Researcher: The target is a GNAT family acetyltransferase from Oscillospiraceae, or possibly one domain of it: MFDMQKLVYFTEGNRFAGSHSEGGGLIRYRVEPDRENEKLLAWCWHEDLCFERAKEKSEESFPLTQEGLDALVLWLQERFEEHT

The starting minibinder is: GEEEEEDYIELYIKSLGKGQIELELHTPNKKLQKAFVKVMKGYGAKNIEEEEEEYRATAEISQETFEKLLEEARKKGMTLDEYMEMLIRKALNQ

Predicted structure:
Amino acid sequence: MFDMQKLVYFTEGNRFAGSHSEGGGLIRYRVEPDRENEKLLAWCWHEDLCFERAKEKSEESFPLTQEGLDALVLWLQERFEEHT
Amino acid sequence: GEEEEEDYIELYIKSLGKGQIELELHTPNKKLQKAFVKVMKGYGAKNIEEEEEEYRATAEISQETFEKLLEEARKKGMTLDEYMEMLIRKALNQ
């Protein structure tokens, strides 16, 4: 189960960075609202490094909506399962 | 060569379960790491660890304390990240 904030956290302008580890696998992720364009911007990577230091990041965007946030969580789950 | 990169702060948040939240600060600036520790101690954080070679420090706070930080930030018209950076830089300059 991925640790994720509620939609209002992002519509208020907050970014969120978290991680998930399971069965020896790791995913780190960063989610930022782009309120001007009504998007959620997402990055994820599998290195035990922060965003600034990680060298291999996947990137995707989703609508700044509950449906977009749900899709973002599913995208993270897929990225984690593919890597493990 | 060997480069001291720009001064950055990245905050990671992780639920540990049972009403505990881990805050993980990443920065190459050791002074900012120590300032973070000072701020976290002021909020009653526990299990504070510094990993100098990894450019990170961690602290555990309650969910209640985390929500208090969110509300404090909101009252100042700031995001949590902005508020935390303000607190850290304030502690650095004391």
């Amino acid at each position: 189960m991925f640790d994720m904030q509620k939609l209002v956290y992002f519509t208020e302008g907050n970014r969120f960075a978290g991680s998930h580890s399971e069965g020896g696998g790791l995913i780190r992720y960063r989610v930022e609202p782009d309120r001007e364009n009504e998007k959620l911007l997402a990055w994820c990577w599998h290195e035990d490094l922060c965003f600034e230091r990680a060298k291999e990041k996947s990137e995707e965007s989703f609508p700044l909506t509950q449906e977009g946030l749900d899709a973002l969580v599913l995208w993270l789950q897929e990225r984690f399962e593919e890597h493990t | 060569g060997e480069e001291e990169e720009e001064d950055y702060i990245e905050l990671y948040i992780k639920s540990l379960g049972k009403g505990q939240i881990e805050l993980e600060l990443h920065t190459p600036n050791k002074k900012l790491q120590k300032a973070f520790v000072k701020v976290m101690k002021g909020y009653g954080a526990k299990n504070i660890e510094e990993e100098e070679e990894e450019y990170r420090a961690t602290a555990e706070i309650s969910q209640e304390t985390f929500e208090k930080l969110l509300e404090e930030a909101r009252k100042k018209g700031m995001t949590l990240d902005e508020y935390m950076e303000m607190l850290i830089r304030k502690a650095l300059n004391q």

Modeller: Every structure and outcome here is a computed prediction, and none comes from an assay.

Researcher: What does Y55M do, in a loop of the binder?

Modeller: Predicted affinity falls. The tyrosine lies against target R53, while methionine finds no lasting partner, which suggests that a flexible, uncharged chain holds that arginine poorly. The binder also shifts. Its Y8 leaves target C50 and E52 and its E10 leaves C50, and new contacts with target D3 and Q5 apparently don't compensate.

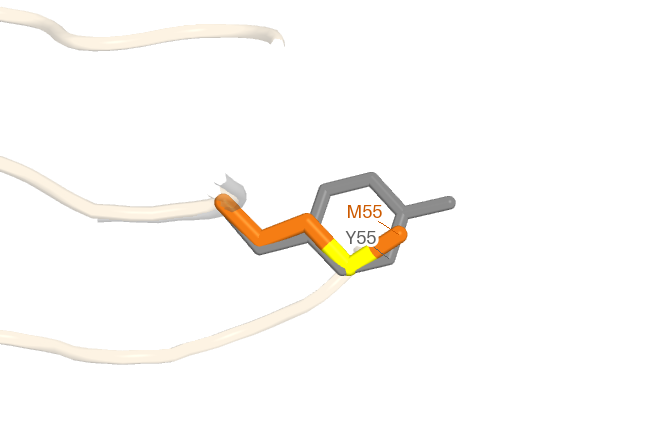
Y55M, with the old binder laid onto the new pose and no target residue near enough to draw; close-ups show old side chains in gray, new ones in orange and target residues in blue. Throughout, dashed lines are the polar contacts of just the one model drawn; the text counts only contacts that most of the models share.

Researcher: And I13D, in the binder's first strand?

Modeller: The modelled interaction gets much weaker. In the parent sequence, I13 rests against target F16, and its backbone hydrogen-bonds to that of target A17, as paired strands do. The mutant has no reliable placement on the target. Aspartate probably puts a charge where the aromatic ring favors a hydrophobic neighbor, and it is a poor strand former too.

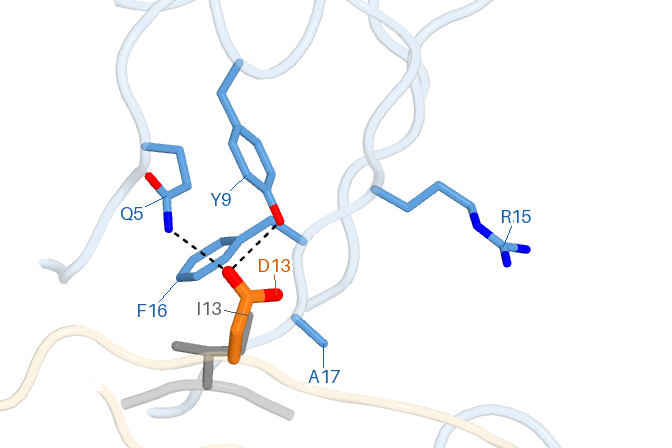
I13D with target Q5, Y9, R15, F16 and A17.

Researcher: What about reversing a charge on that strand with E10R?

Modeller: That mutant is a poorer predicted binder. E10 sits near target E52, a like charge, so a reversal might look attractive. But it also fits against target C50 and F51 and hydrogen-bonds to the backbone of F51 and E52. Arginine cannot accept those bonds as a carboxylate does, which may be why the model finds no clear pose.

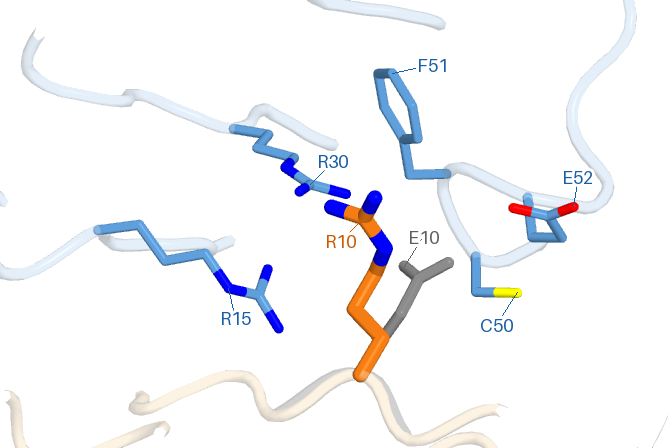
E10R laid onto the parent's pose, with target R15, R30, C50, F51 and E52.

Researcher: Suppose E24G, Y55K and D81S come together?

Modeller: The mutant is far less likely to bind, by the model. In the parent, E24 on the second strand forms a salt bridge with target R28, D81 on the third helix forms one with target R15, and Y55 touches target R53. The substitutions remove both acids and bring a positive charge toward R53. No dependable pose remains. Each change plausibly suits these arginines badly, but their effects can't be separated.

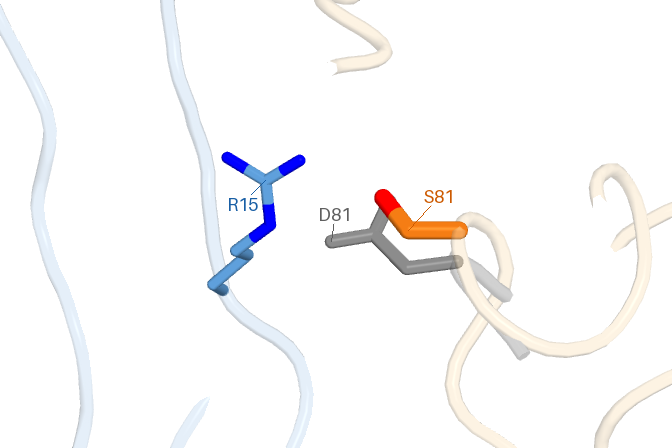
D81S laid onto the parent's pose, with target R15.

Researcher: How does the combination of Y8F, E10D and Y12L fare?

Modeller: The modelled interface deteriorates. The parent's loop residue Y8 contacts target C50 and E52, while Y12 on the first strand nestles against target A17, G18, W45 and C50 and hydrogen-bonds to the F51 backbone. Leucine lacks that ring and hydroxyl, aspartate has less reach than E10, and phenylalanine drops the hydroxyl of Y8. With the pose uncertain and the changes combined, no single one can be blamed.

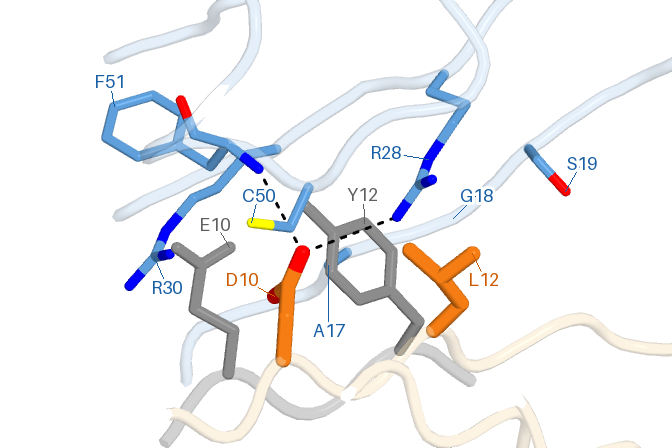
Y12L and E10D with target A17, G18, S19, R28, R30, C50 and F51.

Researcher: What happens with E5L, E24Q and P28E?

Modeller: Predicted affinity drops. Binder E5 and P28 lie in loops and have no steady hold on the target, whereas E24 pairs with target R28. Glutamine keeps the size of glutamate but loses its charge, so it is a natural suspect. The loop substitutions could matter as well, and the model can't place this mutant with any certainty.

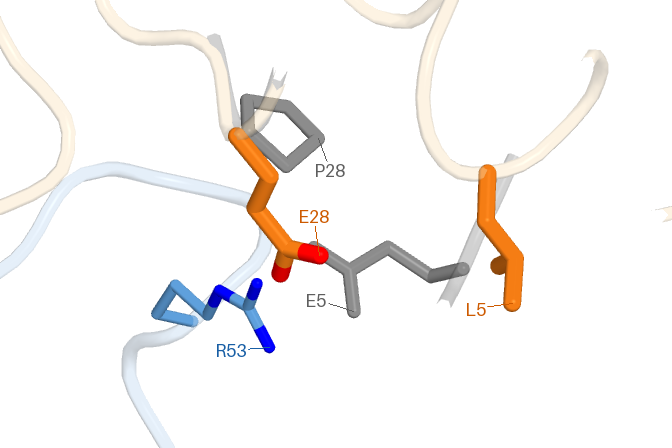
E5L and P28E laid onto the parent's pose, with target R53.

Researcher: And E24M by itself?

Modeller: It makes a poorer predicted binder, with no settled pose. Methionine has a similar length to glutamate but cannot form the salt bridge to target R28. Since nothing else changes, this suggests that the charge at binder position 24 matters.

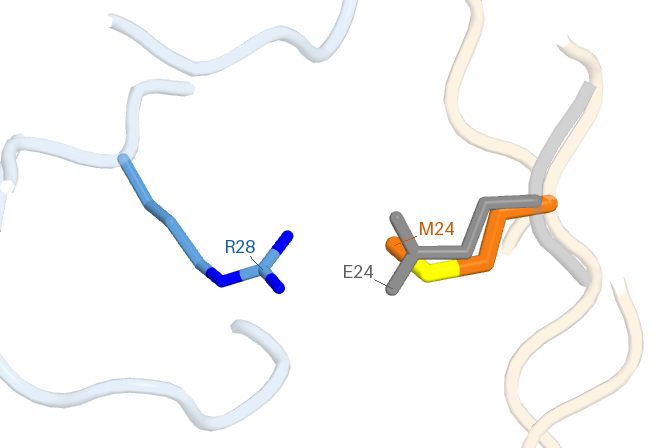
E24M laid onto the parent's pose, with target R28.

Researcher: What does D81Q do on the third helix?

Modeller: The modelled interaction gets weaker. The parent's aspartate both lies against target R15 and pairs with its charge. Glutamine can hydrogen-bond, but it is longer and neutral, and the binder's position becomes doubtful. I infer that R15 favors an acidic partner.

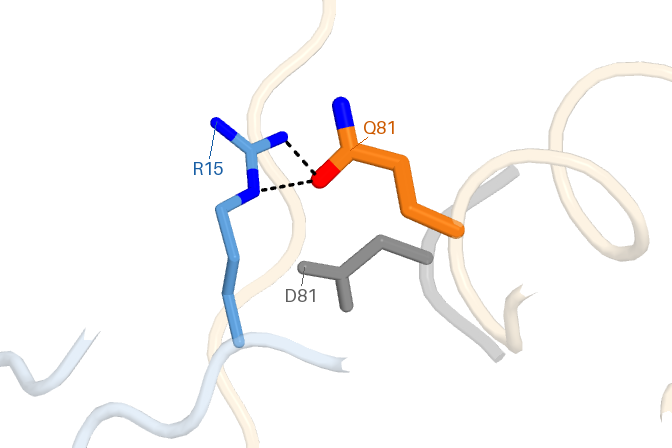
D81Q with target R15.

Researcher: How about T58V, in the third strand?

Modeller: By the model, binding becomes less likely. Neither threonine nor valine keeps in touch with the target, so direct contacts don't explain it. Elsewhere, binder R56 loses its salt bridge to target D48 and its proximity to R28, and binder Y8 leaves target C50, while binder S15 settles against target D3. The effect may be indirect.

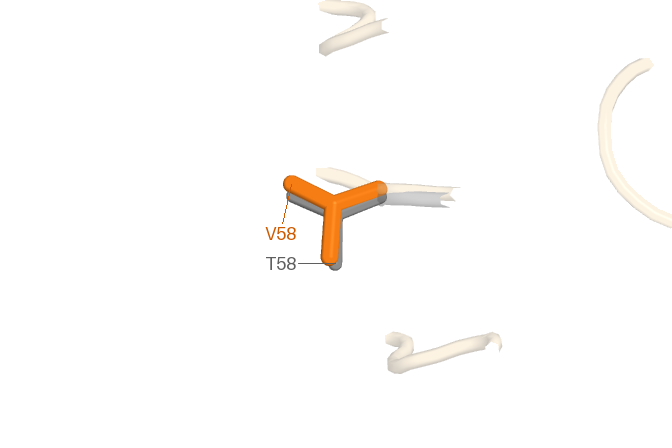
T58V, with the old binder laid onto the new pose and no target residue close enough to draw.

Researcher: What if E24W puts a large ring on the second strand?

Modeller: The modelled interface deteriorates. Tryptophan can in principle stack against an arginine, but here it replaces the salt bridge to target R28 and no convincing pose emerges. As with methionine, a nonpolar surface seems no substitute for the acid.

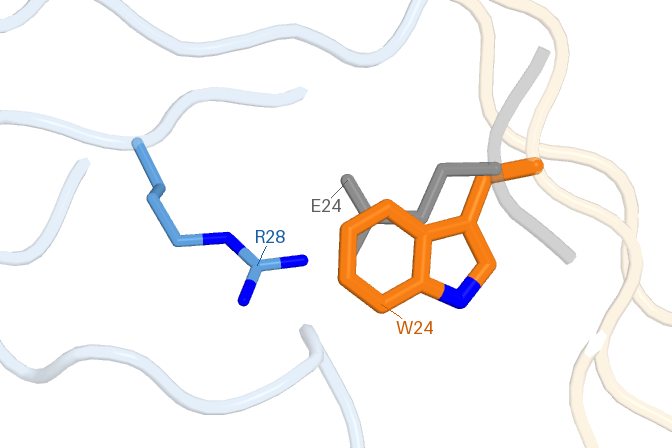
E24W with target R28.

Researcher: And K14R, which keeps the charge on the first strand?

Modeller: Predicted affinity falls. The lysine only grazes target D3, S19 and S21, whereas the arginine ends up close to target R28, positive against positive. The binder moves, gaining contact between its S15 and target D3, but its Y8 comes away from target C50 and E52 and its E10 from C50. Repulsion is a plausible cause.

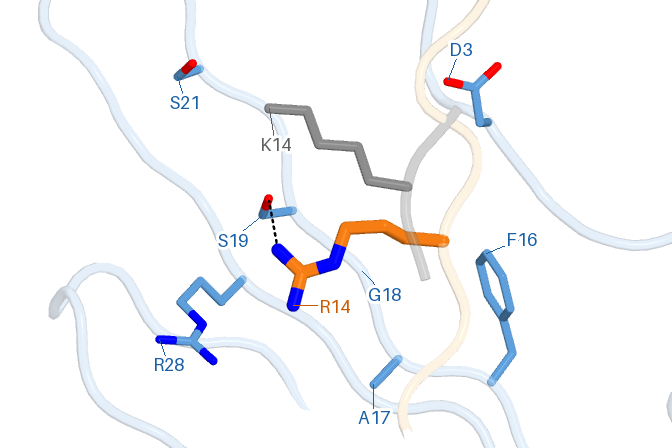
K14R with target D3, F16, A17, G18, S19, S21 and R28.

Researcher: What comes of E10P?

Modeller: This is a poorer predicted binder, and its placement is unresolved. Proline has no carboxylate to bond with the backbone of target F51 and E52. It also lacks an amide hydrogen, so it may distort the binder's first strand.

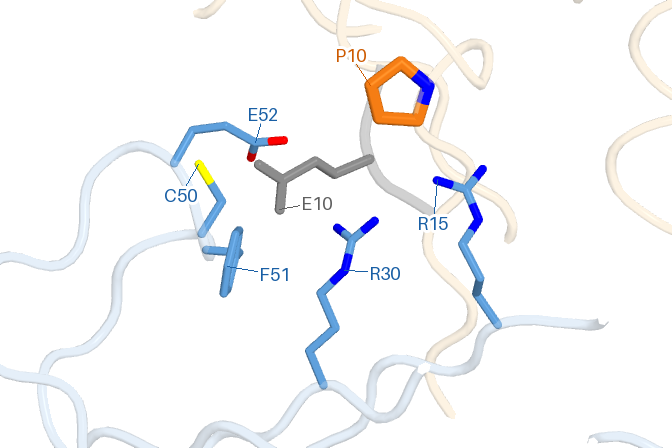
E10P with target R15, R30, C50, F51 and E52.

Researcher: And E10Y at the same position?

Modeller: The modelled interaction weakens. Tyrosine leans against target R30, giving up the glutamate's contacts with C50, F51 and E52. Binder Y8, Y12 and Y55 also lose touch with target C50, W45 and R53 respectively, though binder S15 and F66 reach target D3 and Q5. All the substitutions so far at position 10 fit the idea that glutamate's length and backbone bonding outweigh the nearby like charge.

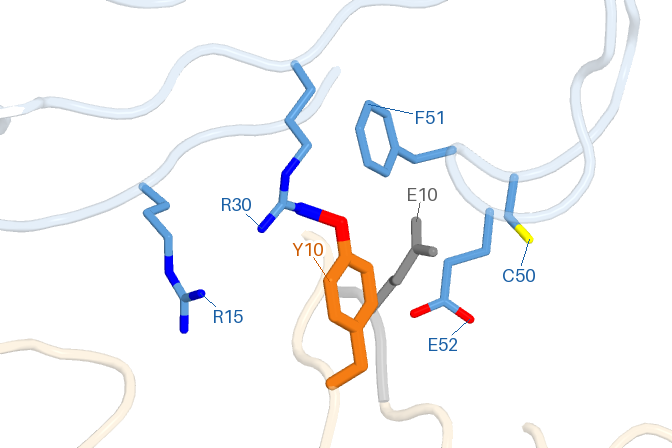
E10Y with target R15, R30, C50, F51 and E52.

Researcher: What about Y8N, E10N and I13R together?

Modeller: The mutant is less likely to bind, by the model, and has no trustworthy pose. It gives up the ring beside target C50 and E52, shortens and neutralizes the side chain that bonds to the target backbone, and puts a charge next to target F16. Any of these could contribute.

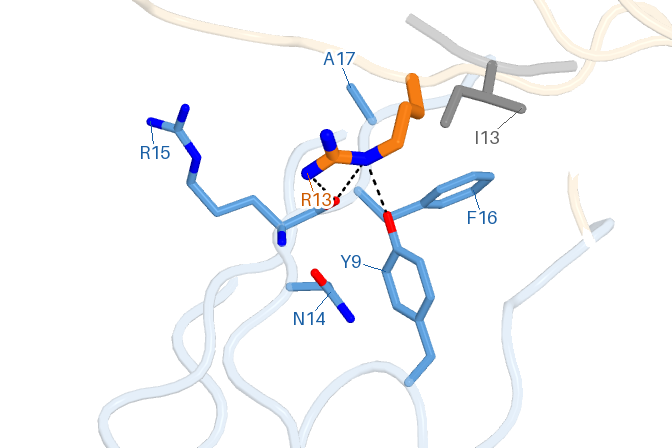
I13R with target Y9, N14, R15, F16 and A17.

Researcher: What does H26W do, on the second strand?

Modeller: Predicted affinity rises sharply. Histidine touches only target C50, while tryptophan keeps that contact and extends to L49. The larger ring probably covers more of this hydrophobic patch on the target's loop, and unlike E24W it sacrifices no salt bridge. This mutant becomes the parent sequence.

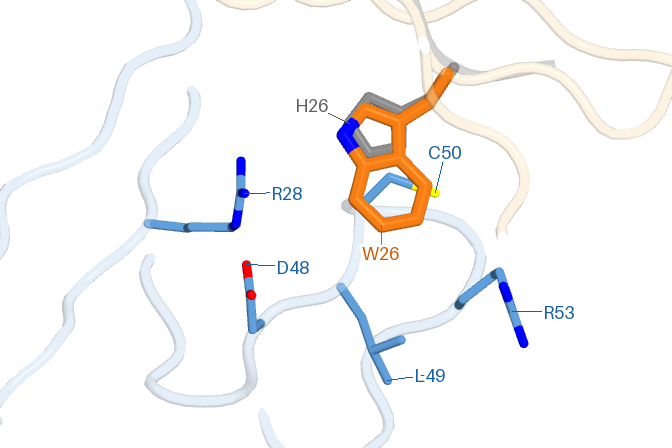
H26W with target R28, D48, L49, C50 and R53.

Researcher: On that parent, what do Y8F, K31L and Y55E do?

Modeller: The modelled interface improves, and all three carry forward. F8 keeps the tyrosine's contacts with target C50 and E52 and adds R53. E55 forms a salt bridge with R53, where tyrosine simply lay against it. Position 31, on the first helix, has no persistent target contact as lysine or leucine. Charge pairing at R53 is an appealing explanation, but no substitution is isolated, and Y8F also appears in an earlier combination that lowers predicted affinity.

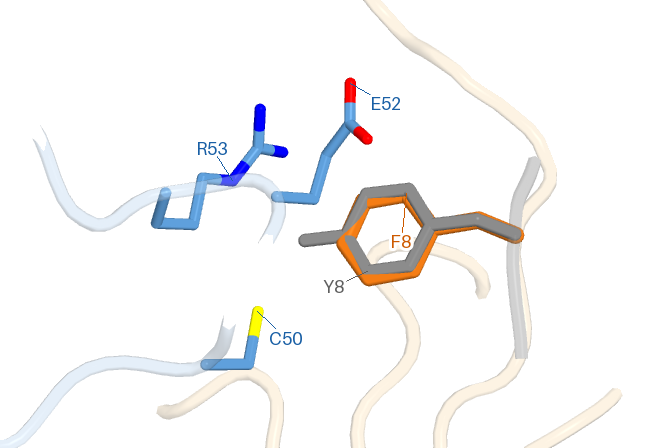
Y8F with target C50, E52 and R53.

Researcher: Which design is best overall?

Modeller: The one carrying Y8F, H26W, K31L and Y55E. It is a far better predicted binder than the start, and the model is confident in its interface: GEEEEEDFIELYIKSLGKGQIELELWTPNKLLQKAFVKVMKGYGAKNIEEEEEEERATAEISQETFEKLLEEARKKGMTLDEYMEMLIRKALNQ

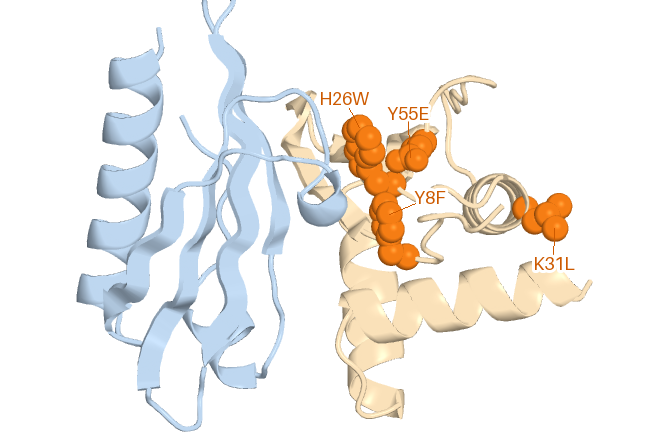
The whole final complex, with the target pale blue, the binder pale orange and side chains that differ from the start as orange spheres.

Researcher: So what does this target want from a binder?

Modeller: The predictions favor a strand that pairs with target A17, with a hydrophobic side chain like binder I13 against F16. Around target C50 they favor aromatic rings at binder positions 8, 12 and 26. The clearest gain is tryptophan at 26, reaching L49, while positions 8 and 12 are only ever changed in combinations. At position 10 they favor glutamate, bonded to the backbone of target F51 and E52.

They also favor acids facing the target's arginines: E24 for R28, D81 for R15 and, less certainly, E55 for R53. The final model has binder R56 and R74 paired with target D48 and E12, binder L70 against target Y9, binder T79 and L80 at target N14, and binder S15 at target D3, though none of those positions is varied.

The predictions argue against a charge at binder position 13, neutral replacements at 24 or 81, methionine at 55, valine at 58 and arginine at 14, near target R28. They also argue against replacing E10 merely because it sits beside a like charge.